Designing a minibinder for restriction endonuclease subunit S

A helical tyrosine, offering both a broad ring and a hydrogen-bonding hydroxyl, lies amid the binding site on our target, restriction endonuclease subunit S from Bacillota.

Target sequence: MTIHFLQNIFEKSINGEWGNEDSGKGEATAVIRTSNFLNSGRLNLDNIVCRDIDKNKNSDKILRTGDIIIEKSGGSPNQPVGRVVYFDVTDQDYFTNNFTSILRVKPGYNSKYIFYLMKYLYDTKKVLKFQNQTTGIINL

Starting binder, 74 residues in four helices: SKELKKELERIVKEFKKVVIEMEKEGEEDEEKEEELFKLGEKIFKYYMKLEEAGLIKEAEKILNKGIEEMMFNN

The predicted pose of the binder on its target:
């Protein structure tokens, strides 16, 4: 039996991108890392890094308002699902790195409510049950 | 059963209420965050009970209805 709840809400799970070291050509882009995640589900961008990422090749990986970003592993063998944060920053383009994924909500849905629902499902290991039954939706 | 469905509906309604209250206040509220955590545990519990009873589609319908209602209300 498959749990379809999350399959029908998200367009796709999109892997993050890390790119290359900033070459100084003025084309580097801000990249979110798990060190920017707050346990509250907000972002702290004070220590953002910039990386050289080809925006034309990676246009779908540029973060959009309403994206949910998920930490892939939490960095621990006994915490297979990490934190989620809500992205609503508009001051510049952002990527998120390869230890995270973008969960992009289908048009028409309230992504902020879905973020709250996911945060309080993902704050515990209960998401492992959903993930095992919905393989292919959340790329963790 | 009807009882499992009604309980999941009640829990989702309360979860939505707390989310709306948190967004309205605009401040971090540790008590409401703890409440959402507990309600999320109950959502998961009753969702799994409905799956075990062969009613996974009803559980999904209840959660999807909650999502749809938040589209209209906010």
């Amino acid at each position: 039996m498959t749990i379809h709840f999350l399959q029908n809400i998200f367009e796709k799970s999109i892997n993050g991108e890390w790119g290359n070291e900033d070459s100084g050509k003025g084309e580097a882009t801000a990249v979110i890392r798990t060190s920017n995640f707050l346990n509250s589900g907000r972002l702290n961008l004070d220590n953002i890094v910039c990386r050289d990422i080809d925006k034309n090749k990676n246009s779908d990986k540029i973060l959009r308002t309403g994206d949910i970003i998920i930490e892939k592993s939490g960095g621990s063998p006994n915490q297979p699902v990490g934190r989620v944060v809500y992205f609503d920053v508009t001051d510049q383009d952002y990527f998120t790195n390869n230890f995270t994924s973008i969960l992009r909500v289908k048009p028409g849905y309230n992504s902020k409510y879905i973020f709250y629902l996911m945060k309080y499902l993902y704050d515990t290991k209960k998401v492992l049950k959903f993930q095992n039954q919905t393989t292919g939706i959340i790329n963790l | 059963s009807k009882e499992l469905k009604k309980e999941l509906e009640r829990i989702v309604k309360e979860f939505k209420k707390v989310v709306i209250e948190m967004e309205k206040e605009g401040e971090e509220d540790e008590e409401k965050e703890e409440e959402l955590f507990k309600l999320g545990e109950k959502i998961f519990k009753y969702y799994m009970k409905l799956e075990e009873a062969g009613l996974i589609k009803e559980a999904e319908k209840i959660l999807n209805k909650g999502i749809e209602e938040m589209m209209f209300n906010n």

All structures and binding outcomes here are a model's predictions, not measurements. Each design is made from and compared with the reference, the best design so far. Substituted residues belong to the binder, and their contact partners to the target.

Gly66 in helix 3 grazes target Tyr113. Does predicted binding rise after Gly66 to Lys?

Result: No, it falls sharply, and no reliable pose emerges. There is probably too little room here for a long side chain.

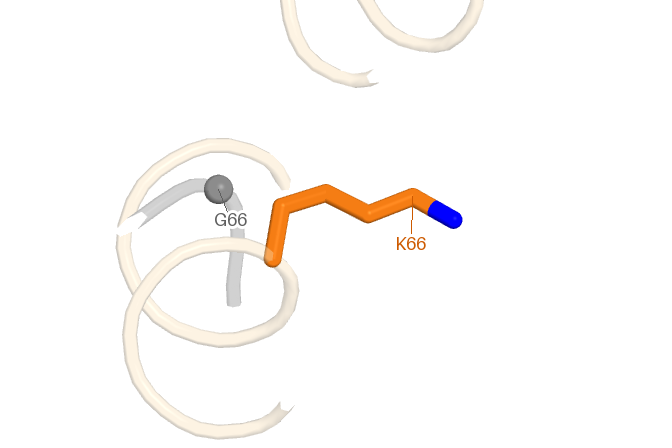
Gly66 to Lys, with old in gray and new in orange; target residues, otherwise blue, are too distant to appear. The close-ups each come from a single predicted structure, whose polar contacts are dashed; some don't hold up in repeat predictions, and the text doesn't count them.

Val12 grazes target Tyr113, Tyr47 meets Ile3, Leu63 meets Phe5, and Met71 covers Gly108 and Tyr109. Claim: combining Val12 to Ser, Tyr47 to Phe, Leu63 to Tyr and Met71 to Val improves predicted binding. Agree or disagree?

Result: Disagree; it is far worse. Without a credible pose, no single substitution can be blamed.

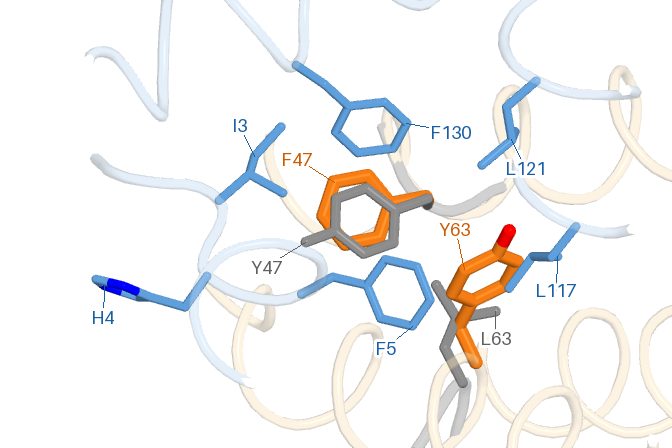
Leu63 to Tyr and Tyr47 to Phe, near target Ile3, Phe5 and Leu117.

Leu36 lies against target Tyr116 and Tyr120, while Glu51 touches Met1 and hydrogen-bonds to Gln133. With Leu36 to Phe, Glu51 to Asn, Leu63 to Trp and Met71 to His, is the design predicted to bind more tightly?

Result: No, far less tightly, with no dependable pose. The added rings may crowd the target's own aromatics.

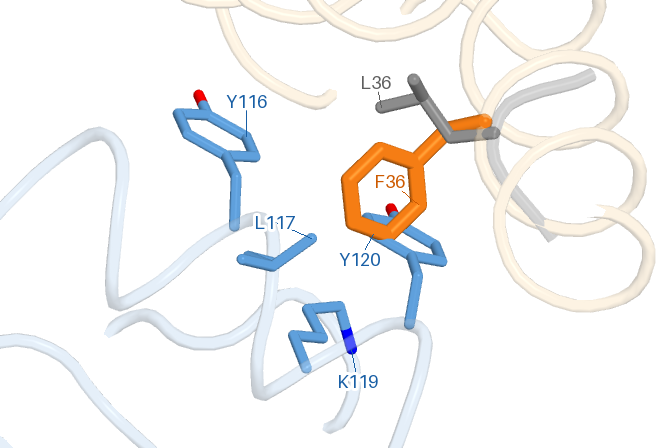
Leu36 to Phe, beside target Tyr116 and Tyr120.

Phe15 contacts target Tyr113, Tyr116, Leu117 and Tyr120. Glu23 pairs with Lys112 and hydrogen-bonds to Tyr116, Phe44 meets Lys126, Lys129 and Phe130, and Met70 touches Tyr113 while bonding through its backbone to Asn110. Does modelled binding rise after Phe15 to Tyr, Glu23 to Asp, Phe44 to Pro and Met70 to Asn?

Result: No, it falls steeply, and the pose is uncertain. Proline disrupting helix 2 is one plausible cause.

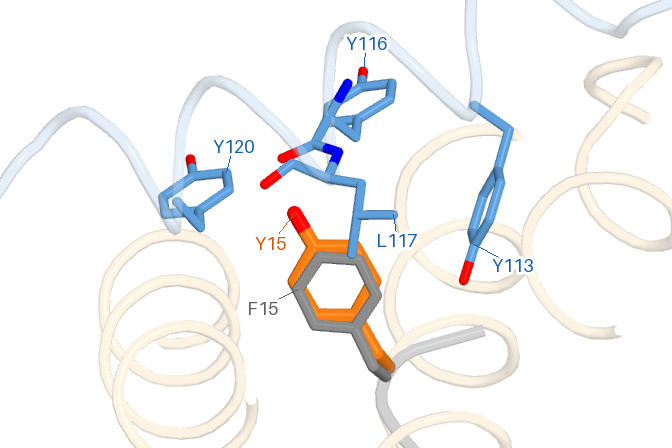
Phe15 to Tyr, among target Tyr113, Tyr116, Leu117 and Tyr120.

Leu63 faces target Phe5, and Gly66 and Met70 border Tyr113. Claim: Leu63 to Phe, Gly66 to Tyr and Met70 to Leu make a better predicted binder. Agree or disagree?

Result: Disagree; it is much worse and cannot be placed reliably. Bulk at position 66 is again a suspect, though not isolated here.

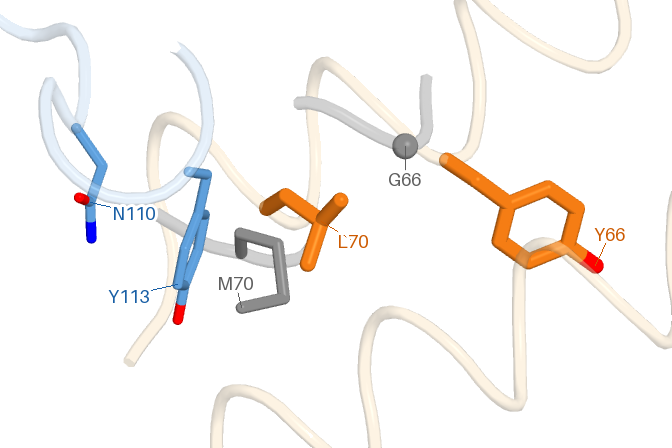
Met70 to Leu and Gly66 to Tyr, near target Asn110 and Tyr113.

Along helix 2, Glu33 grazes target Tyr120, Leu36 rests on it, and Phe44 lies against Lys126, Lys129 and Phe130. Are Glu33 to Ser, Leu36 to Tyr and Phe44 to Glu, with Met71 to Ile in helix 4, expected to tighten binding?

Result: No, they loosen it greatly, leaving no trustworthy pose. Replacing the Phe44 ring with a charge may sacrifice nonpolar packing.

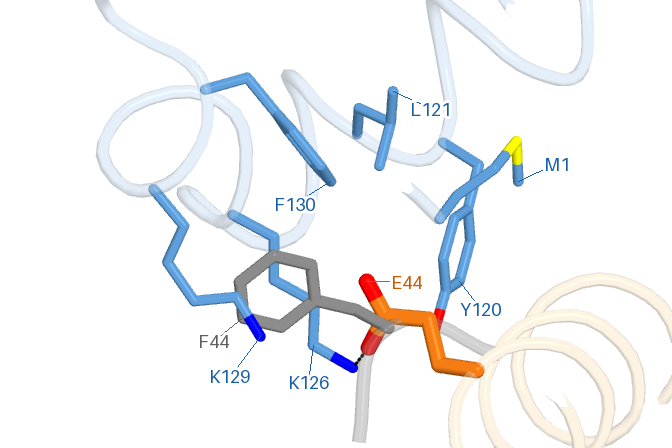
Phe44 to Glu, near target Lys126, Lys129 and Phe130.

Leu63 in helix 3 rests on target Phe5. Does computed binding rise after Leu63 to Phe alone?

Result: No, it drops sharply, without a reliable pose. The space beside Phe5 seems unsuited to a ring, which also fits the designs carrying Tyr or Trp here.

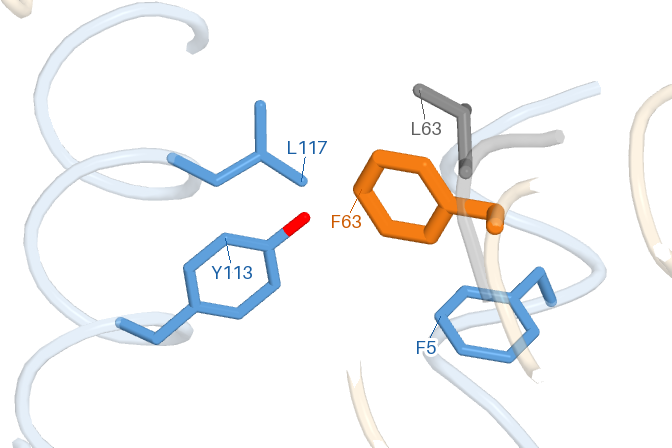
Leu63 to Phe, among target Phe5, Tyr113 and Leu117.

Glu23 pairs with target Lys112, Ile56 touches Met1, and Glu60 bonds to the His4 backbone. Ile67 reaches Phe5, Ile9, Tyr109, Tyr113, Ile114 and Leu117. Claim: Glu23 to Gln, Ile56 to Glu, Glu60 to Asp and Ile67 to Ala improve predicted binding. Agree or disagree?

Result: Disagree; it is about equal, so the reference stays. Gln23 hydrogen-bonds to Asn110, Glu56 grazes His4, Asp60 meets Phe5, and Ala67 retains Ile9 and Tyr109. Gains and losses may cancel.

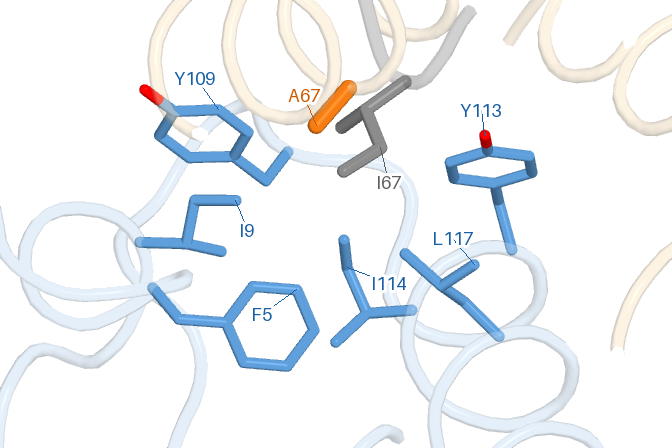
Ile67 to Ala, among target Phe5, Ile9, Tyr109 and Tyr113.

Leu36, Leu63 and Met71 lean on target aromatics, including Tyr116, Phe5 and Tyr109 respectively. Do Leu36 to Tyr, Leu63 to Ile and Met71 to Phe give tighter modelled binding?

Result: No, much weaker, and the pose is unresolved. Shape may matter here as much as hydrophobicity.

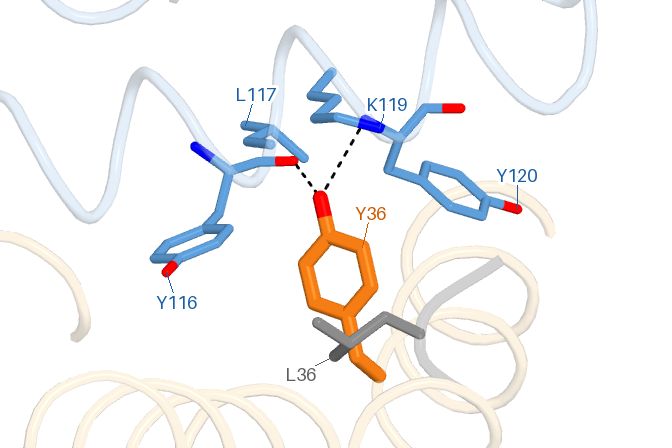
Leu36 to Tyr, beside target Tyr116 and Tyr120.

Lys16 in helix 1 touches target Tyr113, while Glu23 and Glu41 form salt bridges with Lys112 and Lys126 respectively. Does predicted binding rise after Lys16 to Arg, Glu23 to Gln and Glu41 to Asp?

Result: Yes, it rises, and this design becomes the reference. Arg16 still touches Tyr113, Gln23 hydrogen-bonds to Asn110, and Asp41 to Tyr120. Binder Glu33 also gains a hydrogen bond to Tyr116. Together these bonds may outweigh the lost salt bridges, which often contribute little when exposed to water.

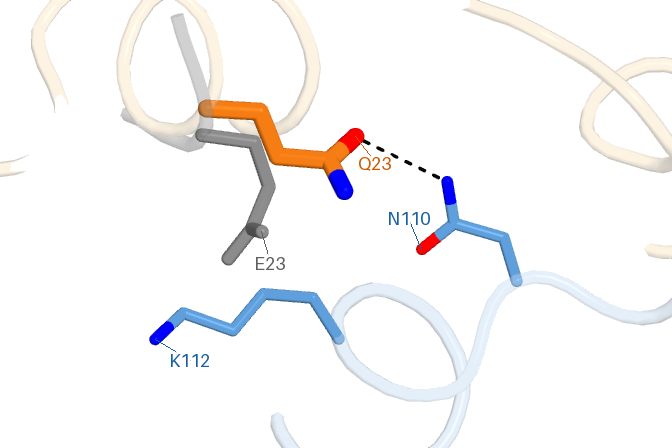
Glu23 to Gln, near target Asn110 and Lys112.

Phe15 now contacts target Tyr113, Tyr116 and Leu117, and Met70 meets Asn110 and Tyr113. Ile56 grazes Met1, and Asn73 grazes Asn110. Claim: Phe15 to Val, Ile56 to Leu, Met70 to Gly and Asn73 to His improve computed binding. Agree or disagree?

Result: Disagree; it is far worse, with no convincing pose. Shrinking Phe15 and Met70 may leave gaps around target Tyr113.

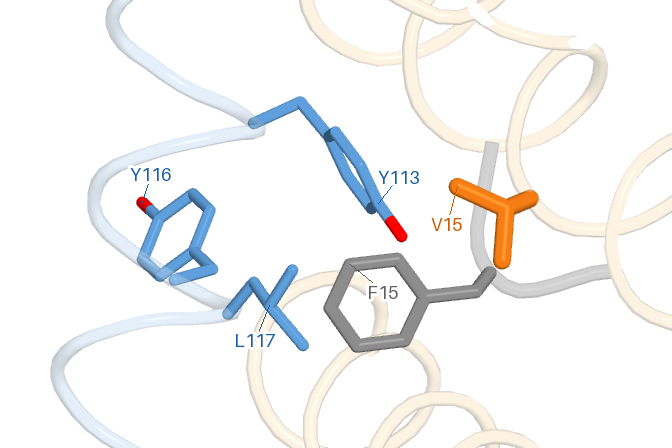
Phe15 to Val, facing target Tyr113, Tyr116 and Leu117.

Phe37 covers target Tyr120 and Thr124, Glu51 now pairs with Lys129, and Met70 adjoins Tyr113. Are Phe37 to Asn, Glu51 to Ile and Met70 to Gln predicted to tighten binding?

Result: No, it becomes much weaker, and placement is unreliable. Losing either the aromatic cover or the charge pair could contribute.

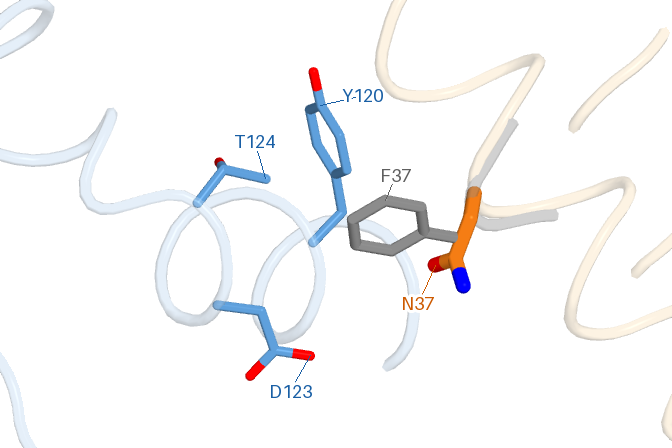
Phe37 to Asn, near target Tyr120, Asp123 and Thr124.

Ile56 in helix 3 only brushes target Met1. Does modelled binding rise after Ile56 to Val?

Result: No, it stays flat, and Ile56 is kept. Valine brushes Met1 too, suggesting that the extra carbon does little.

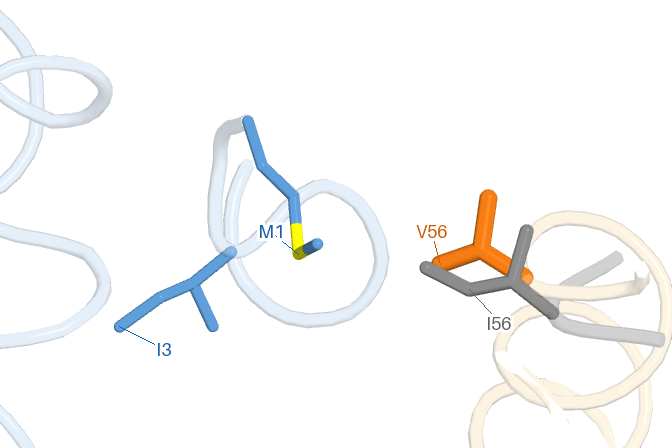
Ile56 to Val, near target Met1 and Ile3.

Met22 meets target Tyr116, Gln23 contacts Asn110 and Lys112, and Met48 lies against Lys129. Claim: Met22 to Val, Gln23 to Tyr and Met48 to Glu make a better predicted binder. Agree or disagree?

Result: Disagree; it is far worse and lacks a dependable pose. A shorter residue beside a bulkier one may spoil the fit of helix 1.

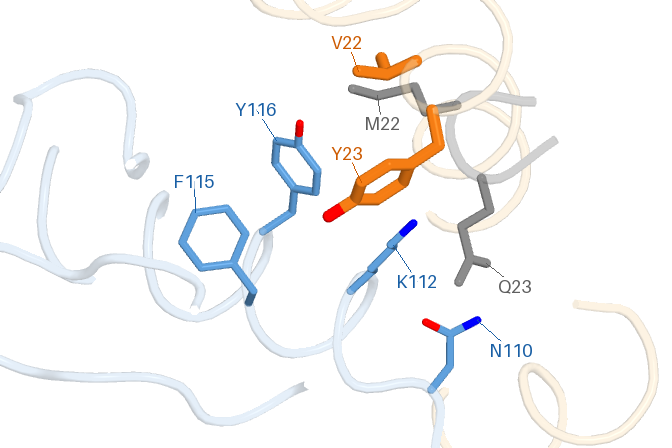
Gln23 to Tyr and Met22 to Val, near target Asn110, Lys112 and Tyr116.

Ile56 grazes target Met1, Met70 meets Asn110 and Tyr113, and Phe72 has no consistent partner. Do Ile56 to Glu, Met70 to Lys and Phe72 to Asn give tighter computed binding?

Result: No, weaker. The binder shifts, Glu56 brushes Thr2 and His4, and neither Lys70 nor Asn72 keeps a contact. The lost Met70 packing may matter, as may the broken salt bridge from binder Glu51 to Lys129.

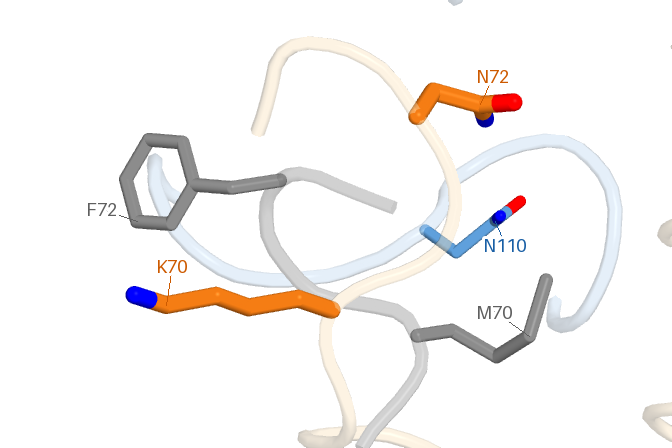
Met70 to Lys and Phe72 to Asn, with target Asn110.

Ile67 in helix 3 sits among target Phe5, Ile9, Tyr109, Tyr113 and Ile114. Does predicted binding rise after Ile67 to Ala alone?

Result: Yes, it rises, giving a new reference. Ala67 keeps Tyr109, Tyr113 and Ile114 and gains a backbone-to-backbone hydrogen bond with Asn110. The backbone of binder Leu63 also bonds to Tyr113, although binder Met70 loses its packing. A smaller side chain probably lets the main chain approach. In the earlier Ala67 design, different accompanying residues may have masked this benefit.

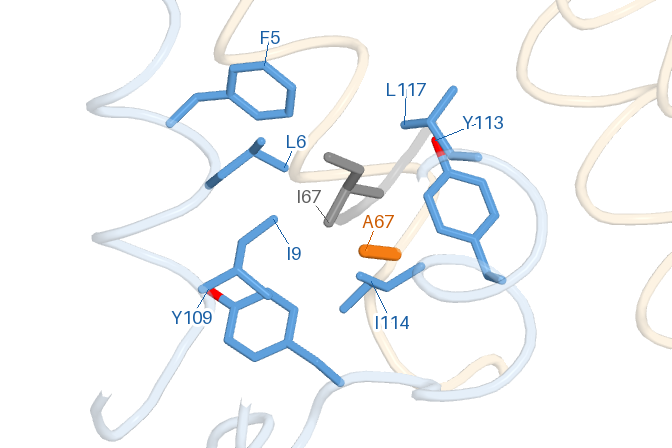
Ile67 to Ala, among target Phe5, Tyr109, Tyr113 and Ile114.

In helix 2, Gly40 grazes target Tyr120 and Met48 meets Lys129. In helix 3, Glu60 touches Phe5 and Asn64 touches Ile9. Claim: Gly40 to Ala, Met48 to Glu, Glu60 to Asp and Asn64 to Glu improve modelled binding. Agree or disagree?

Result: Agree, it is better, and all four enter the reference. Ala40 rests on Tyr120, Asp60 stays on Phe5, and Glu64 touches Phe5 and hydrogen-bonds to Tyr109. Glu48 only skims Met1 and Lys126. Binder Phe44 trades Lys126 and Phe130 for Met1, Leu117 and Leu121. Better nonpolar packing and the new bond may both help, but no substitution is isolated.

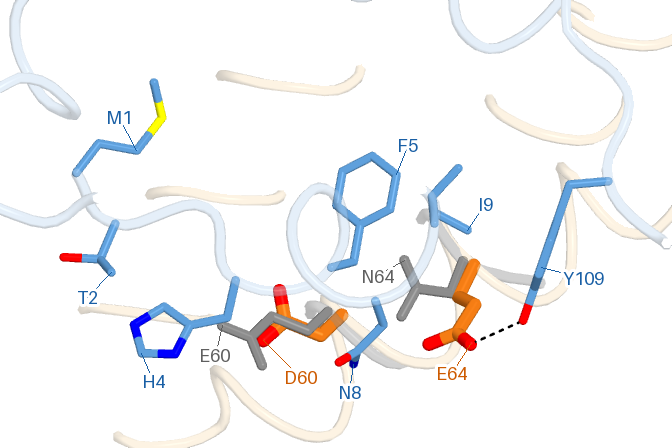
Asn64 to Glu and Glu60 to Asp, near target Phe5, Ile9 and Tyr109.

Phe72 in helix 4 now lies against target Asn110 and Tyr113. Is the Phe72 to Met design expected to bind more tightly?

Result: No, about as tightly, so Phe72 stays. Met72 has no lasting contact, but binder Arg16 regains Tyr113 and binder Glu48 pairs with Lys129, perhaps compensating.

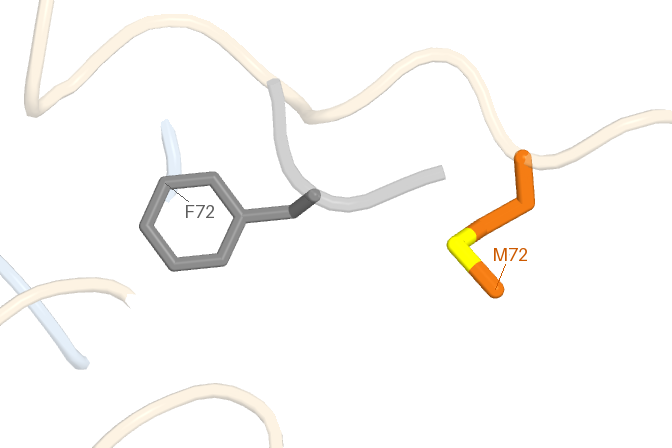
Phe72 to Met, with no target residue near enough to draw.

Tyr47 in helix 2 covers target Met1, Thr2 and Ile3 and hydrogen-bonds to the Thr2 backbone. Does computed binding rise after Tyr47 to Ile?

Result: No, it stays level, and the reference stands. Ile47 keeps only Ile3. Binder Asp41 gains a salt bridge to Lys126 and binder Asp60 a bond to the Phe5 backbone, which may offset the loss.

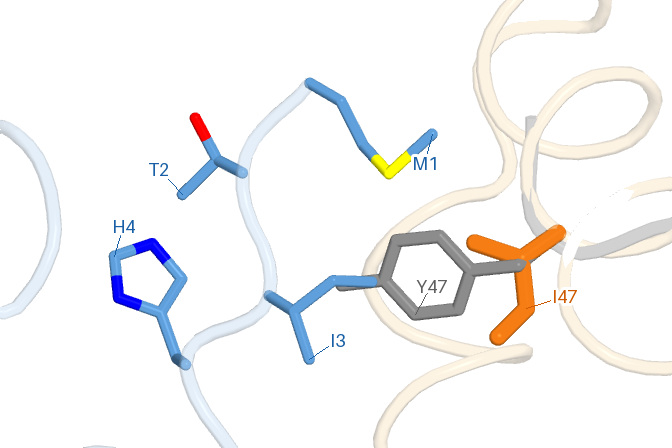
Tyr47 to Ile, beside target Met1, Thr2 and Ile3.

The best design carries Lys16 to Arg, Glu23 to Gln, Gly40 to Ala, Glu41 to Asp, Met48 to Glu, Glu60 to Asp, Asn64 to Glu and Ile67 to Ala. It is predicted to bind far better than the start, through a confidently modelled interface.

Its sequence: SKELKKELERIVKEFRKVVIEMQKEGEEDEEKEEELFKLADKIFKYYEKLEEAGLIKEADKILEKGAEEMMFNN

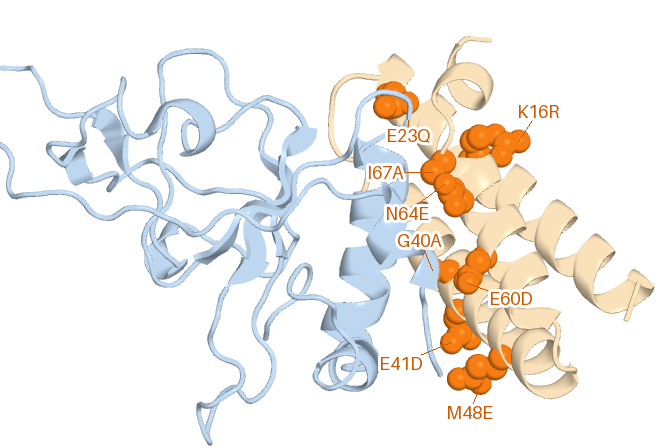
The final complex, with the target pale blue, the binder pale orange and side chains changed from the start as orange spheres.

The predictions favor a closely fitted nonpolar face against target Tyr113, Tyr116, Leu117 and Tyr120. The binder supplies it with aromatic Phe15, Phe37 and Phe44 and aliphatic Val12, Val19, Met22, Leu36 and Ala40. In helix 3, single substitutions give the clearest preferences: leucine over phenylalanine at 63, glycine over lysine at 66, and alanine over isoleucine at 67, where the backbone can then reach target Asn110.

Around this core, the favored designs offer carboxylates to the target's tyrosines: Glu33 to target Tyr116, Asp41 to target Tyr120 and Glu64 to target Tyr109. Binder Glu28 and Glu33 also pair with target Arg42. Binder positions 47, 56 and 72 tolerate the nonpolar replacements tried singly. The predictions argue against bulk at 66 and rings at 63. Less certainly, since these changes come only in groups, they also disfavor rings at 36, replacing Met70 or Met71, and removing the phenylalanines at 15, 37 and 44.